Editing an antibody against NinB

The target is recombination protein NinB from Betaproteobacteria: MTAVTQTLFREFVIRTPDTAKGLVAYLKQHVGPAVQRGRPLRVIVTEEETRRTNEQNRFFHGPVLDAIAEQAWWGGKQYPKEFWKEYFRRRYLLKDEYQTPDGEIVQTYWSTADLSSGRFSAFLNQVQAEAASEWGVEFQ

The starting antibody Fv, with its heavy chain (HC) and light chain (LC) each numbered sequentially, is: VH: QVQLQQSGPELVKPGASVKISCKASGYTFSVRTTSWVKQRPGEGPEWIGRILPAFDLVSSTGKFKDKATLTADKSSNTAYIHLSSLTSEDSAVYFCARSYRPHIMDYWGQGTTLTVSS VL: DIQMTQSPASLSASVGEAVTITCRLSENAGDRVAWYQQKQGKSPQLLVYRASTLAEGVPSRFSGSGSGTQFSLKINSLQPEDFGTYYCQHDKYDPFTFGGGTKLEIK

Here is the predicted structure of the unmutated complex.
Amino acid sequence: MTAVTQTLFREFVIRTPDTAKGLVAYLKQHVGPAVQRGRPLRVIVTEEETRRTNEQNRFFHGPVLDAIAEQAWWGGKQYPKEFWKEYFRRRYLLKDEYQTPDGEIVQTYWSTADLSSGRFSAFLNQVQAEAASEWGVEFQ
Amino acid sequence: QVQLQQSGPELVKPGASVKISCKASGYTFSVRTTSWVKQRPGEGPEWIGRILPAFDLVSSTGKFKDKATLTADKSSNTAYIHLSSLTSEDSAVYFCARSYRPHIMDYWGQGTTLTVSS
Amino acid sequence: DIQMTQSPASLSASVGEAVTITCRLSENAGDRVAWYQQKQGKSPQLLVYRASTLAEGVPSRFSGSGSGTQFSLKINSLQPEDFGTYYCQHDKYDPFTFGGGTKLEIK
């Protein structure tokens, strides 16, 4: 049985030059192993208040979806990350459901870009949990 | 509440075709897989295949590849199985079922009895 | 395809007894086995999935166990409503084959 493996994702808030020491120590510890396993680190530096959602969004569209696309199978086939993005969006991000005058049922779904940081974090947890438990995906 | 309502029993002649419907309610039909299962009298269930409507994806066993065609109408939340070139060996109860997890069938329709007789 | 062999094919038991039904697979399925109950003239009902997880609303007298190629469904303190036919199914990969069934009859 395979436990859920988290993809490497770390966030630092640099309020003073002195707090940057933690980031440097982290990079010294993790760069070598990441290169050795063929998964180099991506470092993004931006202002704090607008960037938490962007980091989560990049984590989802990169490492999370990549792992799912590489490991999950449906009907004996694998599918690209664009498929899995839509799959999970439609499963967890239902926005509205209504019936047209013609009697047709229509569903609409939130864009991940429209989610608050808390809602996006919950969505990421749902995606990773399903991928691990139902699709056998291991996250690093 | 989740419901799967199947069309009524069918009595048909050999060589004919039939289309059985399965109307879903109580969940987002298009993003859940619907499976079809055949069960002859006194026998165990036999998995035919499944459809994921949002992406028009179908997977079925080789045994049923030329016998059964799975389709869905997302606008009416209805799945269909079309059975062709019917013989007496196709006489069975046909069930649809929702797959809650990718493969597990947690809600079943009531079944549709198909009788093929001359 | 994974062949699913259930045993016994039929079983007679009295109310209050414990029974065990087994399912053997032709290849390793990890924990990807489910159990269903089917009463005469009705559709199957999910009891257990992922080898040992009870489906919602299933009484605790039912339990599943096993991994790999051998799985069991146990019913403790059999009740009148438990008579019927039981099926295992794997959900590892297509096709999701069923076992041949175990008919549980009142003694």
């Amino acid at each position: 049985m395979t436990a859920v493996t988290q993809t490497l994702f770390r966030e630092f808030v640099i309020r003073t030059p002195d707090t940057a020491k933690g980031l440097v120590a982290y990079l010294k510890q993790h760069v070598g192993p990441a290169v050795q396993r063929g998964r180099p680190l991506r470092v993004i530096v931006t202002e704090e208040e607008t960037r938490r959602t962007n980091e989560q969004n990049r984590f989802f569209h990169g490492p999370v979806l990549d792992a799912i696309a590489e490991q999950a199978w449906w009907g004996g086939k694998q599918y690209p990350k664009e498929f899995w993005k839509e799959y999970f969006r439609r499963r967890y991000l239902l926005k509205d459901e209504y019936q047209t005058p013609d009697g047709e049922i229509v569903q609409t779904y939130w864009s991940t870009a429209d989610l608050s940081s808390g809602r996006f974090s919950a969505f990421l947890n749902q995606v990773q949990a399903e991928a691990a438990s139902e699709w056998g995906v291991e996250f690093q | 509440q989740v419901q799967l309502q199947q069309s009524g029993p069918e009595l048909v002649k050999p060589g004919a075709s039939v289309k059985i419907s399965c109307k879903a309610s109580g969940y987002t039909f298009s993003v859940r897989t619907t499976s079809w299962v055949k069960q002859r009298p006194g026998e165990g269930p036999e998995w035919i295949g499944r459809i994921l409507p949002a992406f028009d994806l179908v997977s079925s066993t080789g045994k049923f590849k030329d016998k059964a065609t799975l389709t869905a109408d997302k606008s009416s939340n209805t799945a269909y199985i079309h059975l062709s070139s019917l013989t007496s060996e196709d006489s069975a109860v046909y069930f649809c079922a929702r797959s809650y997890r990718p493969h597990i069938m947690d809600y079943w329709g009531q079944g549709t009895t198909l009788t093929v007789s001359s | 395809d994974i062949q699913m062999t259930q045993s016994p094919a039929s079983l007679s038991a009295s109310v209050g007894e414990a029974v065990t039904i087994t399912c053997r697979l032709s290849e390793n399925a990890g924990d990807r086995v489910a159990w269903y109950q089917q009463k005469q003239g009705k559709s199957p009902q999910l009891l257990v999935y992922r080898a040992s997880t009870l489906a919602e609303g299933v009484p605790s007298r039912f339990s599943g166990s096993g991994s790999g190629t051998q799985f069991s469904l146990k019913i403790n303190s059999l009740q009148p409503e438990d008579f019927g036919t039981y099926y295992c199914q794997h959900d590892k990969y297509d096709p999701f084959t069923f076992g041949g069934g175990t008919k549980l009859e009142i003694k």

All structures and binding outcomes here come from computation, and none has been measured.

What happens with HC S30T, L57A and P102Y? HC S30 grazes NinB's Q107 and Y109, HC L57 rests against its W74, Y79 and F83, and HC P102 meets its E134 and W135. The modelled interaction gets much weaker than the starting design's, and no reliable pose emerges. Alanine may leave the aromatic patch uncovered, or tyrosine may crowd a site suited to compact proline.

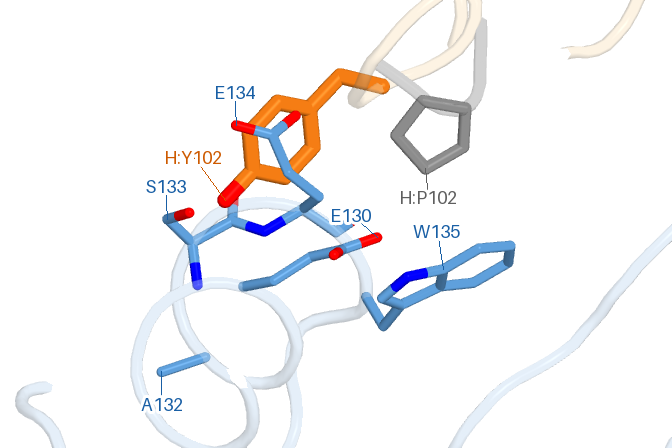
HC P102Y is overlaid on the earlier pose, with the old side chain gray, the new one orange, and NinB's E130, A132, S133, E134 and W135 blue. In every panel, a dashed line is a polar contact in that particular model; the text goes by what most predictions agree on, which may be fewer bonds.

How do HC R32G and Y100R fare? HC R32 lies against NinB's R91, positive beside positive, while HC Y100 only brushes it. This variant is predicted to bind far more weakly than the start, and its placement is uncertain. It may simply trade one repelling arginine for another, while glycine loosens the first heavy-chain loop.

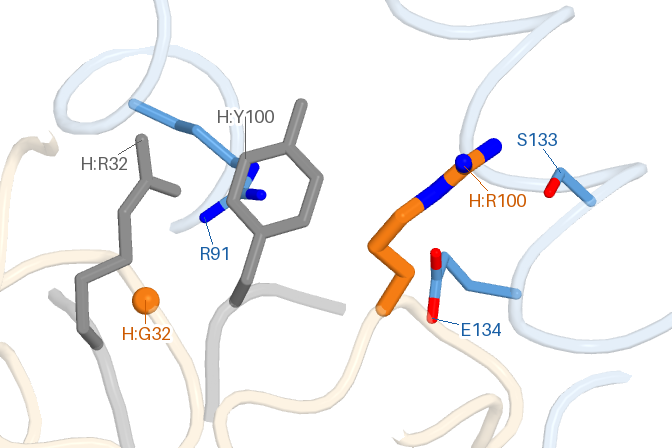
HC R32G and Y100R appear with NinB's R91, S133 and E134.

What about HC V31A and M105L? HC V31 sits against NinB's R90 and R91, and HC M105 has no lasting contact with the target. The modelled interaction weakens sharply, leaving no dependable structure. Alanine offers the arginine stems less surface, which could matter, though an indirect effect of the leucine is also possible.

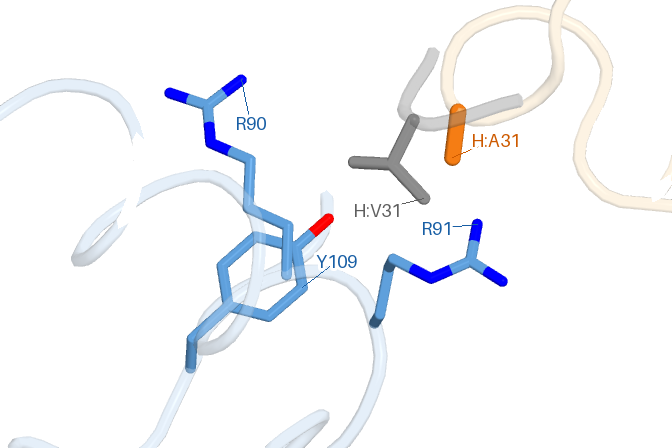
HC V31A is shown beside NinB's R90, R91 and Y109.

What do HC A54D and LC Y93N do? HC A54, in the second heavy-chain loop, just reaches NinB's R90, while LC Y93 makes no consistent contact. The modelled interaction gets stronger, and both edits enter the running best. HC D54 now lies against that arginine and forms a salt bridge with it. Pairing opposite charges is the likely benefit, although neither edit is tested alone.

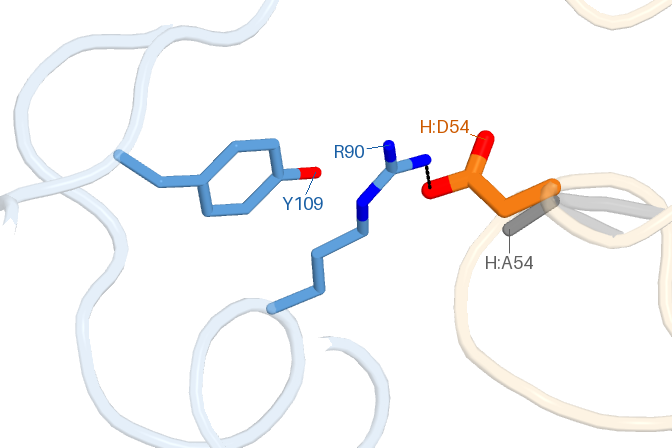
HC A54D is drawn with NinB's R90 and Y109.

Where do HC S30T, R32L and Y100E lead? HC S30 skims NinB's Q107 and Y109. HC R32 holds its positive charge near NinB's R91, to which the backbone of HC Y100 hydrogen-bonds. Against the new running best, the modelled interaction is much weaker. Removing a repulsion and adding an acid sounds favorable, but without a trustworthy pose the contacts cannot explain the loss.

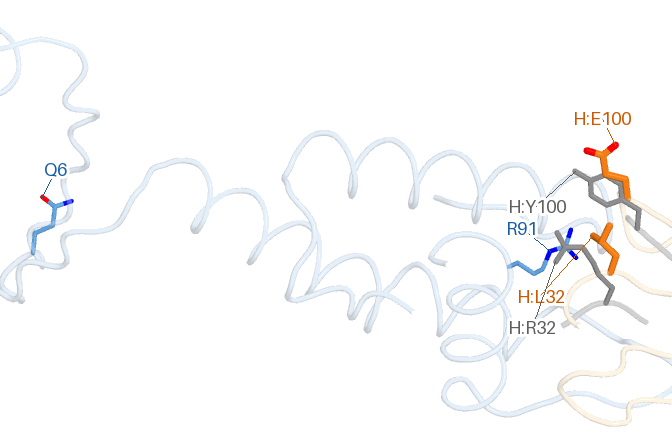
HC Y100E and R32L appear alongside NinB's Q6 and R91.

And if HC R32L and Y100E come with HC R101Y? The first two positions adjoin NinB's R91 as before, while HC R101 touches NinB's E134 and forms a salt bridge with it. Predicted binding is again far weaker, with the complex left uncertain. Tyrosine cannot keep that charge pair, but the two edits shared with the previous variant could equally be responsible.

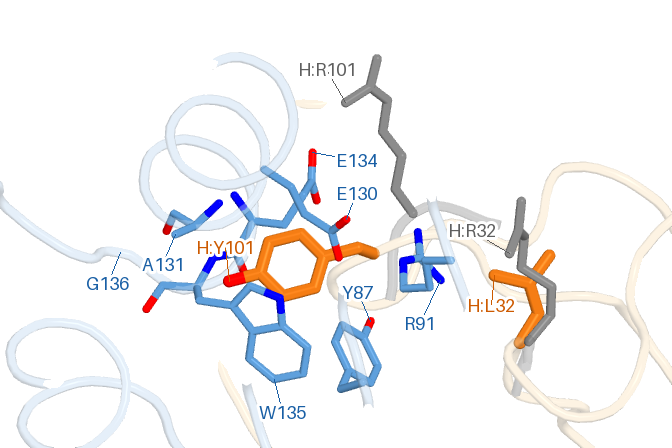
HC R101Y and R32L are overlaid on the earlier pose with NinB's Y87, R91, E130, E134 and W135.

What comes of HC V31L, F55I and I104Y? HC V31 touches NinB's R90, HC F55 nestles against its helical residues F83, E86 and Y87, and HC I104 has no regular partner on the target. The modelled interaction gets much weaker, and the antibody cannot be placed reliably. Isoleucine may be a poor substitute for a flat ring among aromatic neighbors, though the added bulk elsewhere could also hurt.

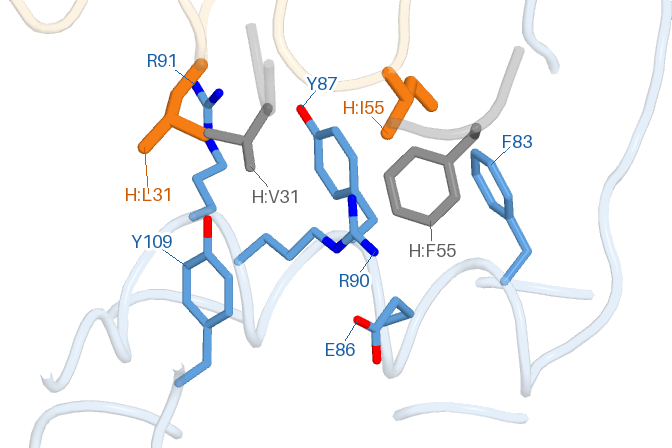
HC F55I and V31L are shown with NinB's F83, E86, Y87, R90, R91 and Y109.

How does the design respond to HC Y27F, HC R50Y and LC R32Q? HC Y27 makes no stable contact, and HC R50 leans on NinB's W74. LC R32 hydrogen-bonds to the backbone of NinB's S133 and forms a salt bridge with its E134. The result is a far weaker modelled interaction with no clear pose. Neutral glutamine cannot supply the salt bridge, which is one plausible cost; disturbed packing at the tryptophan is another.

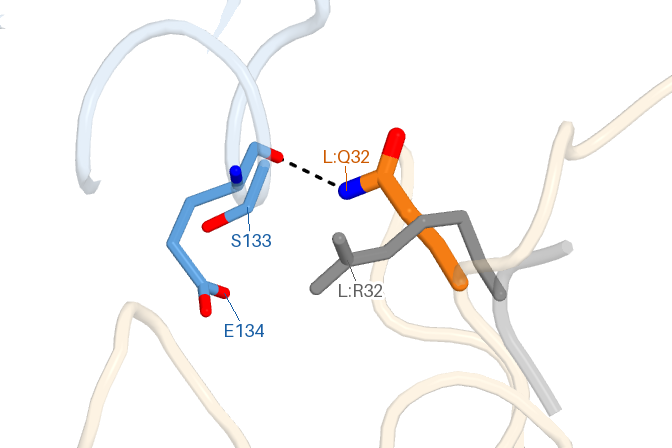
LC R32Q appears with NinB's S133 and E134.

What follows from HC S30T, T33D and Y100E? HC S30 brushes NinB's Q107 and Y109, HC T33 rests on its W74, and HC Y100 has the backbone hydrogen bond to its R91. The modelled interaction strengthens, so the running best takes all three edits. HC T30 keeps the same light touch, HC D33 adds a hydrogen bond to the tryptophan, and HC E100 forms a salt bridge with the arginine, while LC R32 loses its bond to NinB's S133. Aspartate is a good acceptor for a tryptophan ring's NH. It may be important here, since the other two edits fared badly without it, although that variant also carried HC R32L.

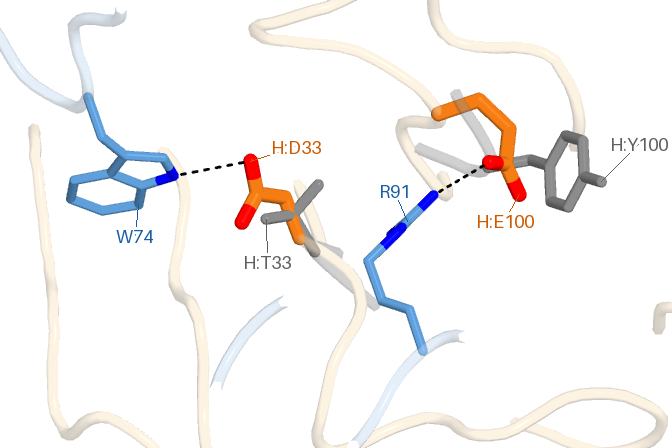
HC T33D and Y100E are drawn beside NinB's W74 and R91.

What does HC R32L do now, together with HC I104T and LC T53N? HC R32 presses against NinB's like-charged R91, and the other two residues have no persistent target contact. The modelled interaction gets stronger, and this variant becomes the running best. HC L32 only grazes that arginine, and the other edited positions still make no steady contact. HC F55 gains contact with NinB's R90, and HC P102 with its E130. HC E100 trades its salt bridge for a backbone hydrogen bond to NinB's R91, and HC R101 loses its bridge to NinB's E134. Relief of repulsion may help, but HC R32L also appears in two unsuccessful variants, so any benefit probably depends on context, perhaps on HC D33 next door.

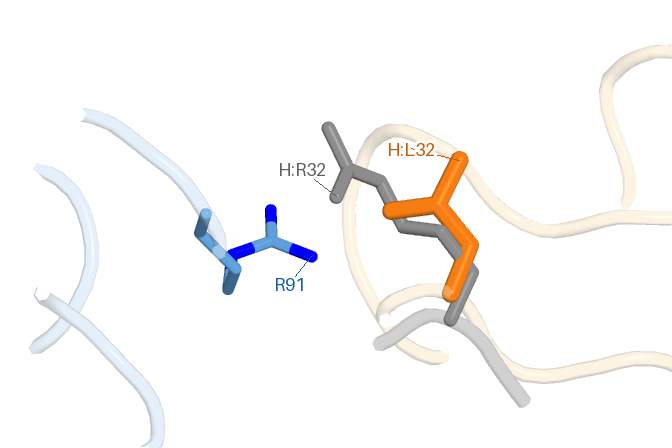
HC R32L is shown next to NinB's R91.

What is the effect of HC V31W, R50N and H103Y? HC V31 contacts NinB's R90 and HC R50 its W74, while HC H103 hydrogen-bonds to the backbone of its E134 and lies against its W135. Computed binding becomes much weaker, and no convincing arrangement is found. Tryptophan may be too large for the valine's place, but all three edits alter existing contacts.

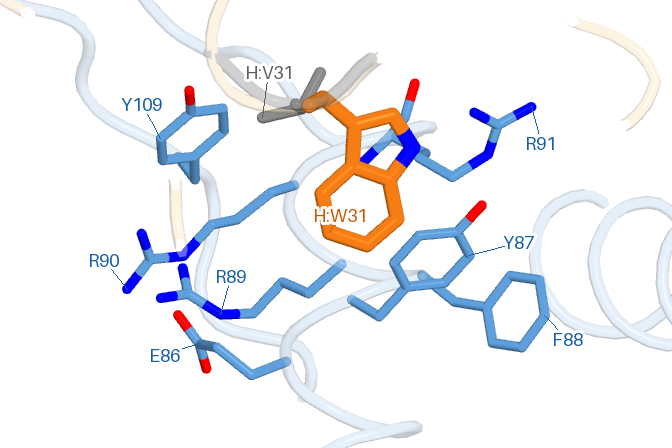
HC V31W is overlaid on the earlier pose with NinB's E86 through R91 and Y109.

How about HC F55D, L57V and V58I? HC F55 touches NinB's F83, E86, Y87 and R90, HC L57 covers its W74, Y79 and F83, and HC V58 just reaches that tryptophan. The modelled interaction weakens greatly, and the pose is unresolved. A likely reason is that aspartate puts a negative charge beside a glutamate and aromatic rings, while the shorter valine gives up hydrophobic contact.

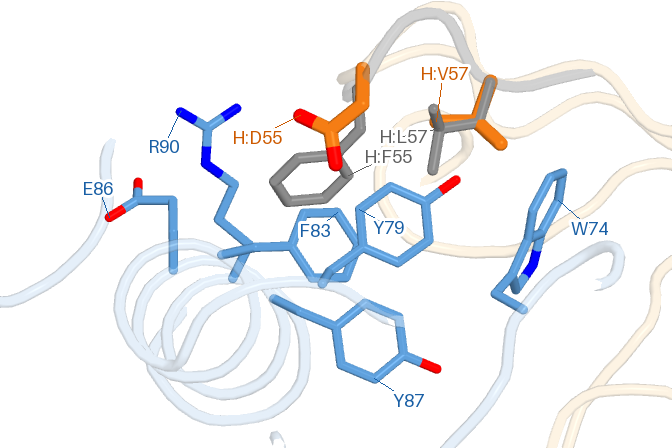
HC F55D and L57V are overlaid on the earlier pose with NinB's W74, Y79, F83, E86, Y87 and R90.

What if HC L57I accompanies two reversions, HC D33T and LC N53T? HC L57 sits on NinB's W74, Y79 and F83, HC D33 touches and hydrogen-bonds to that tryptophan, and LC N53 has no steady partner. The modelled interaction is far weaker. HC I57 keeps the same neighbors and LC T53 gains none, but HC T33 loses the hydrogen bond and scarcely reaches the ring. New contacts from HC V31 to NinB's R91 and from HC H103 to its E134 do not compensate. The lost aspartate is the likeliest cause, though it is not isolated.

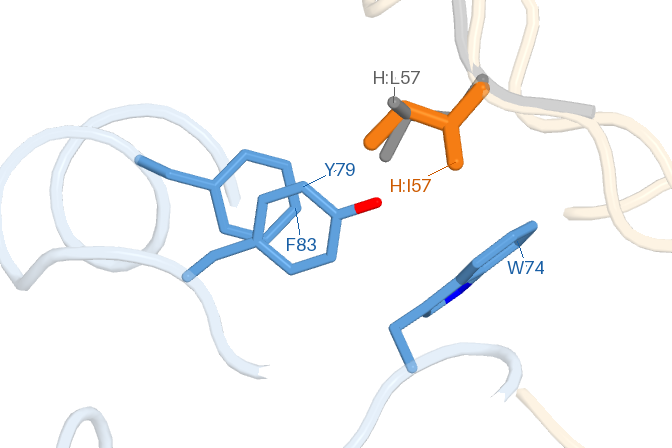
HC L57I appears with NinB's W74, Y79 and F83.

What do HC D33W and LC R32K bring? HC D33 hydrogen-bonds to NinB's W74, while LC R32 bonds to the backbone of its S133 and pairs with its E134. The modelled interaction gets much weaker, with no reliable pose to inspect. Tryptophan cannot accept the aspartate's hydrogen bond, and lysine, though still positive, may not span two partners as arginine's broad tip does.

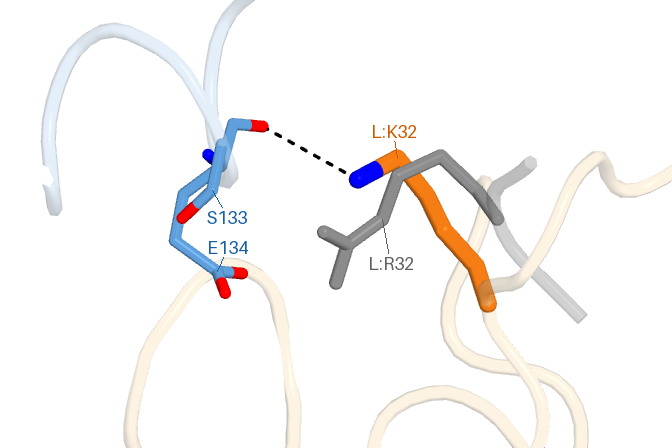
LC R32K is drawn with NinB's S133 and E134.

The best design overall carries HC S30T, R32L, T33D, A54D, Y100E and I104T with LC T53N and Y93N. Its modelled interaction is far stronger than the start's, and its interface is predicted with confidence. Its sequence is: VH: QVQLQQSGPELVKPGASVKISCKASGYTFTVLDTSWVKQRPGEGPEWIGRILPDFDLVSSTGKFKDKATLTADKSSNTAYIHLSSLTSEDSAVYFCARSERPHTMDYWGQGTTLTVSS VL: DIQMTQSPASLSASVGEAVTITCRLSENAGDRVAWYQQKQGKSPQLLVYRASNLAEGVPSRFSGSGSGTQFSLKINSLQPEDFGTYYCQHDKNDPFTFGGGTKLEIK

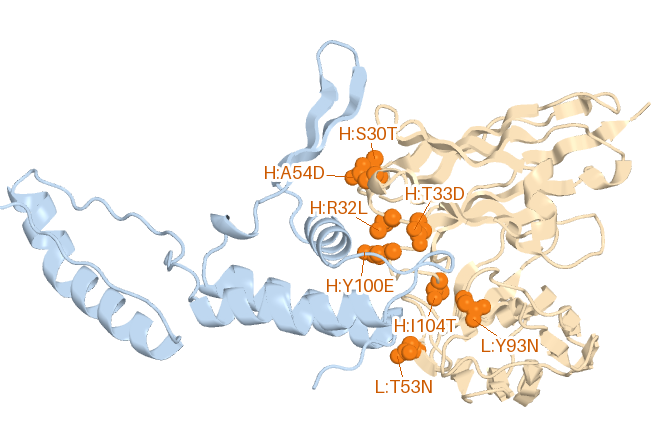
The whole final complex shows NinB in pale blue and the antibody in pale orange, with side chains that differ from the start as orange spheres.

Against this target, the predictions favor hydrophobic cover for NinB's aromatic W74, Y79, F83 and Y87, supplied by HC L52, F55 and L57. Around the tryptophan they also favor a small hydrogen-bond acceptor, HC D33, with HC R50 and S59 alongside. Near NinB's R90 and R91 they favor the acids HC D54 and E100, the modestly sized HC V31 and, in this setting, the neutral HC L32.

NinB's stretch from E130 to W135 is met by compact HC P102, hydrogen-bonding HC H103 and two arginines, LC R32 and R50. Its strand residues E104, I105 and Q107 meet HC T28 and the framework's HC S75 and N77, whose preferences remain untested.

Because the edits all come in groups, the warnings are inferences. The predictions argue against resizing HC V31, replacing the ring of HC F55, shortening HC L57, enlarging HC P102, or giving up HC D33, HC R50 or LC R32.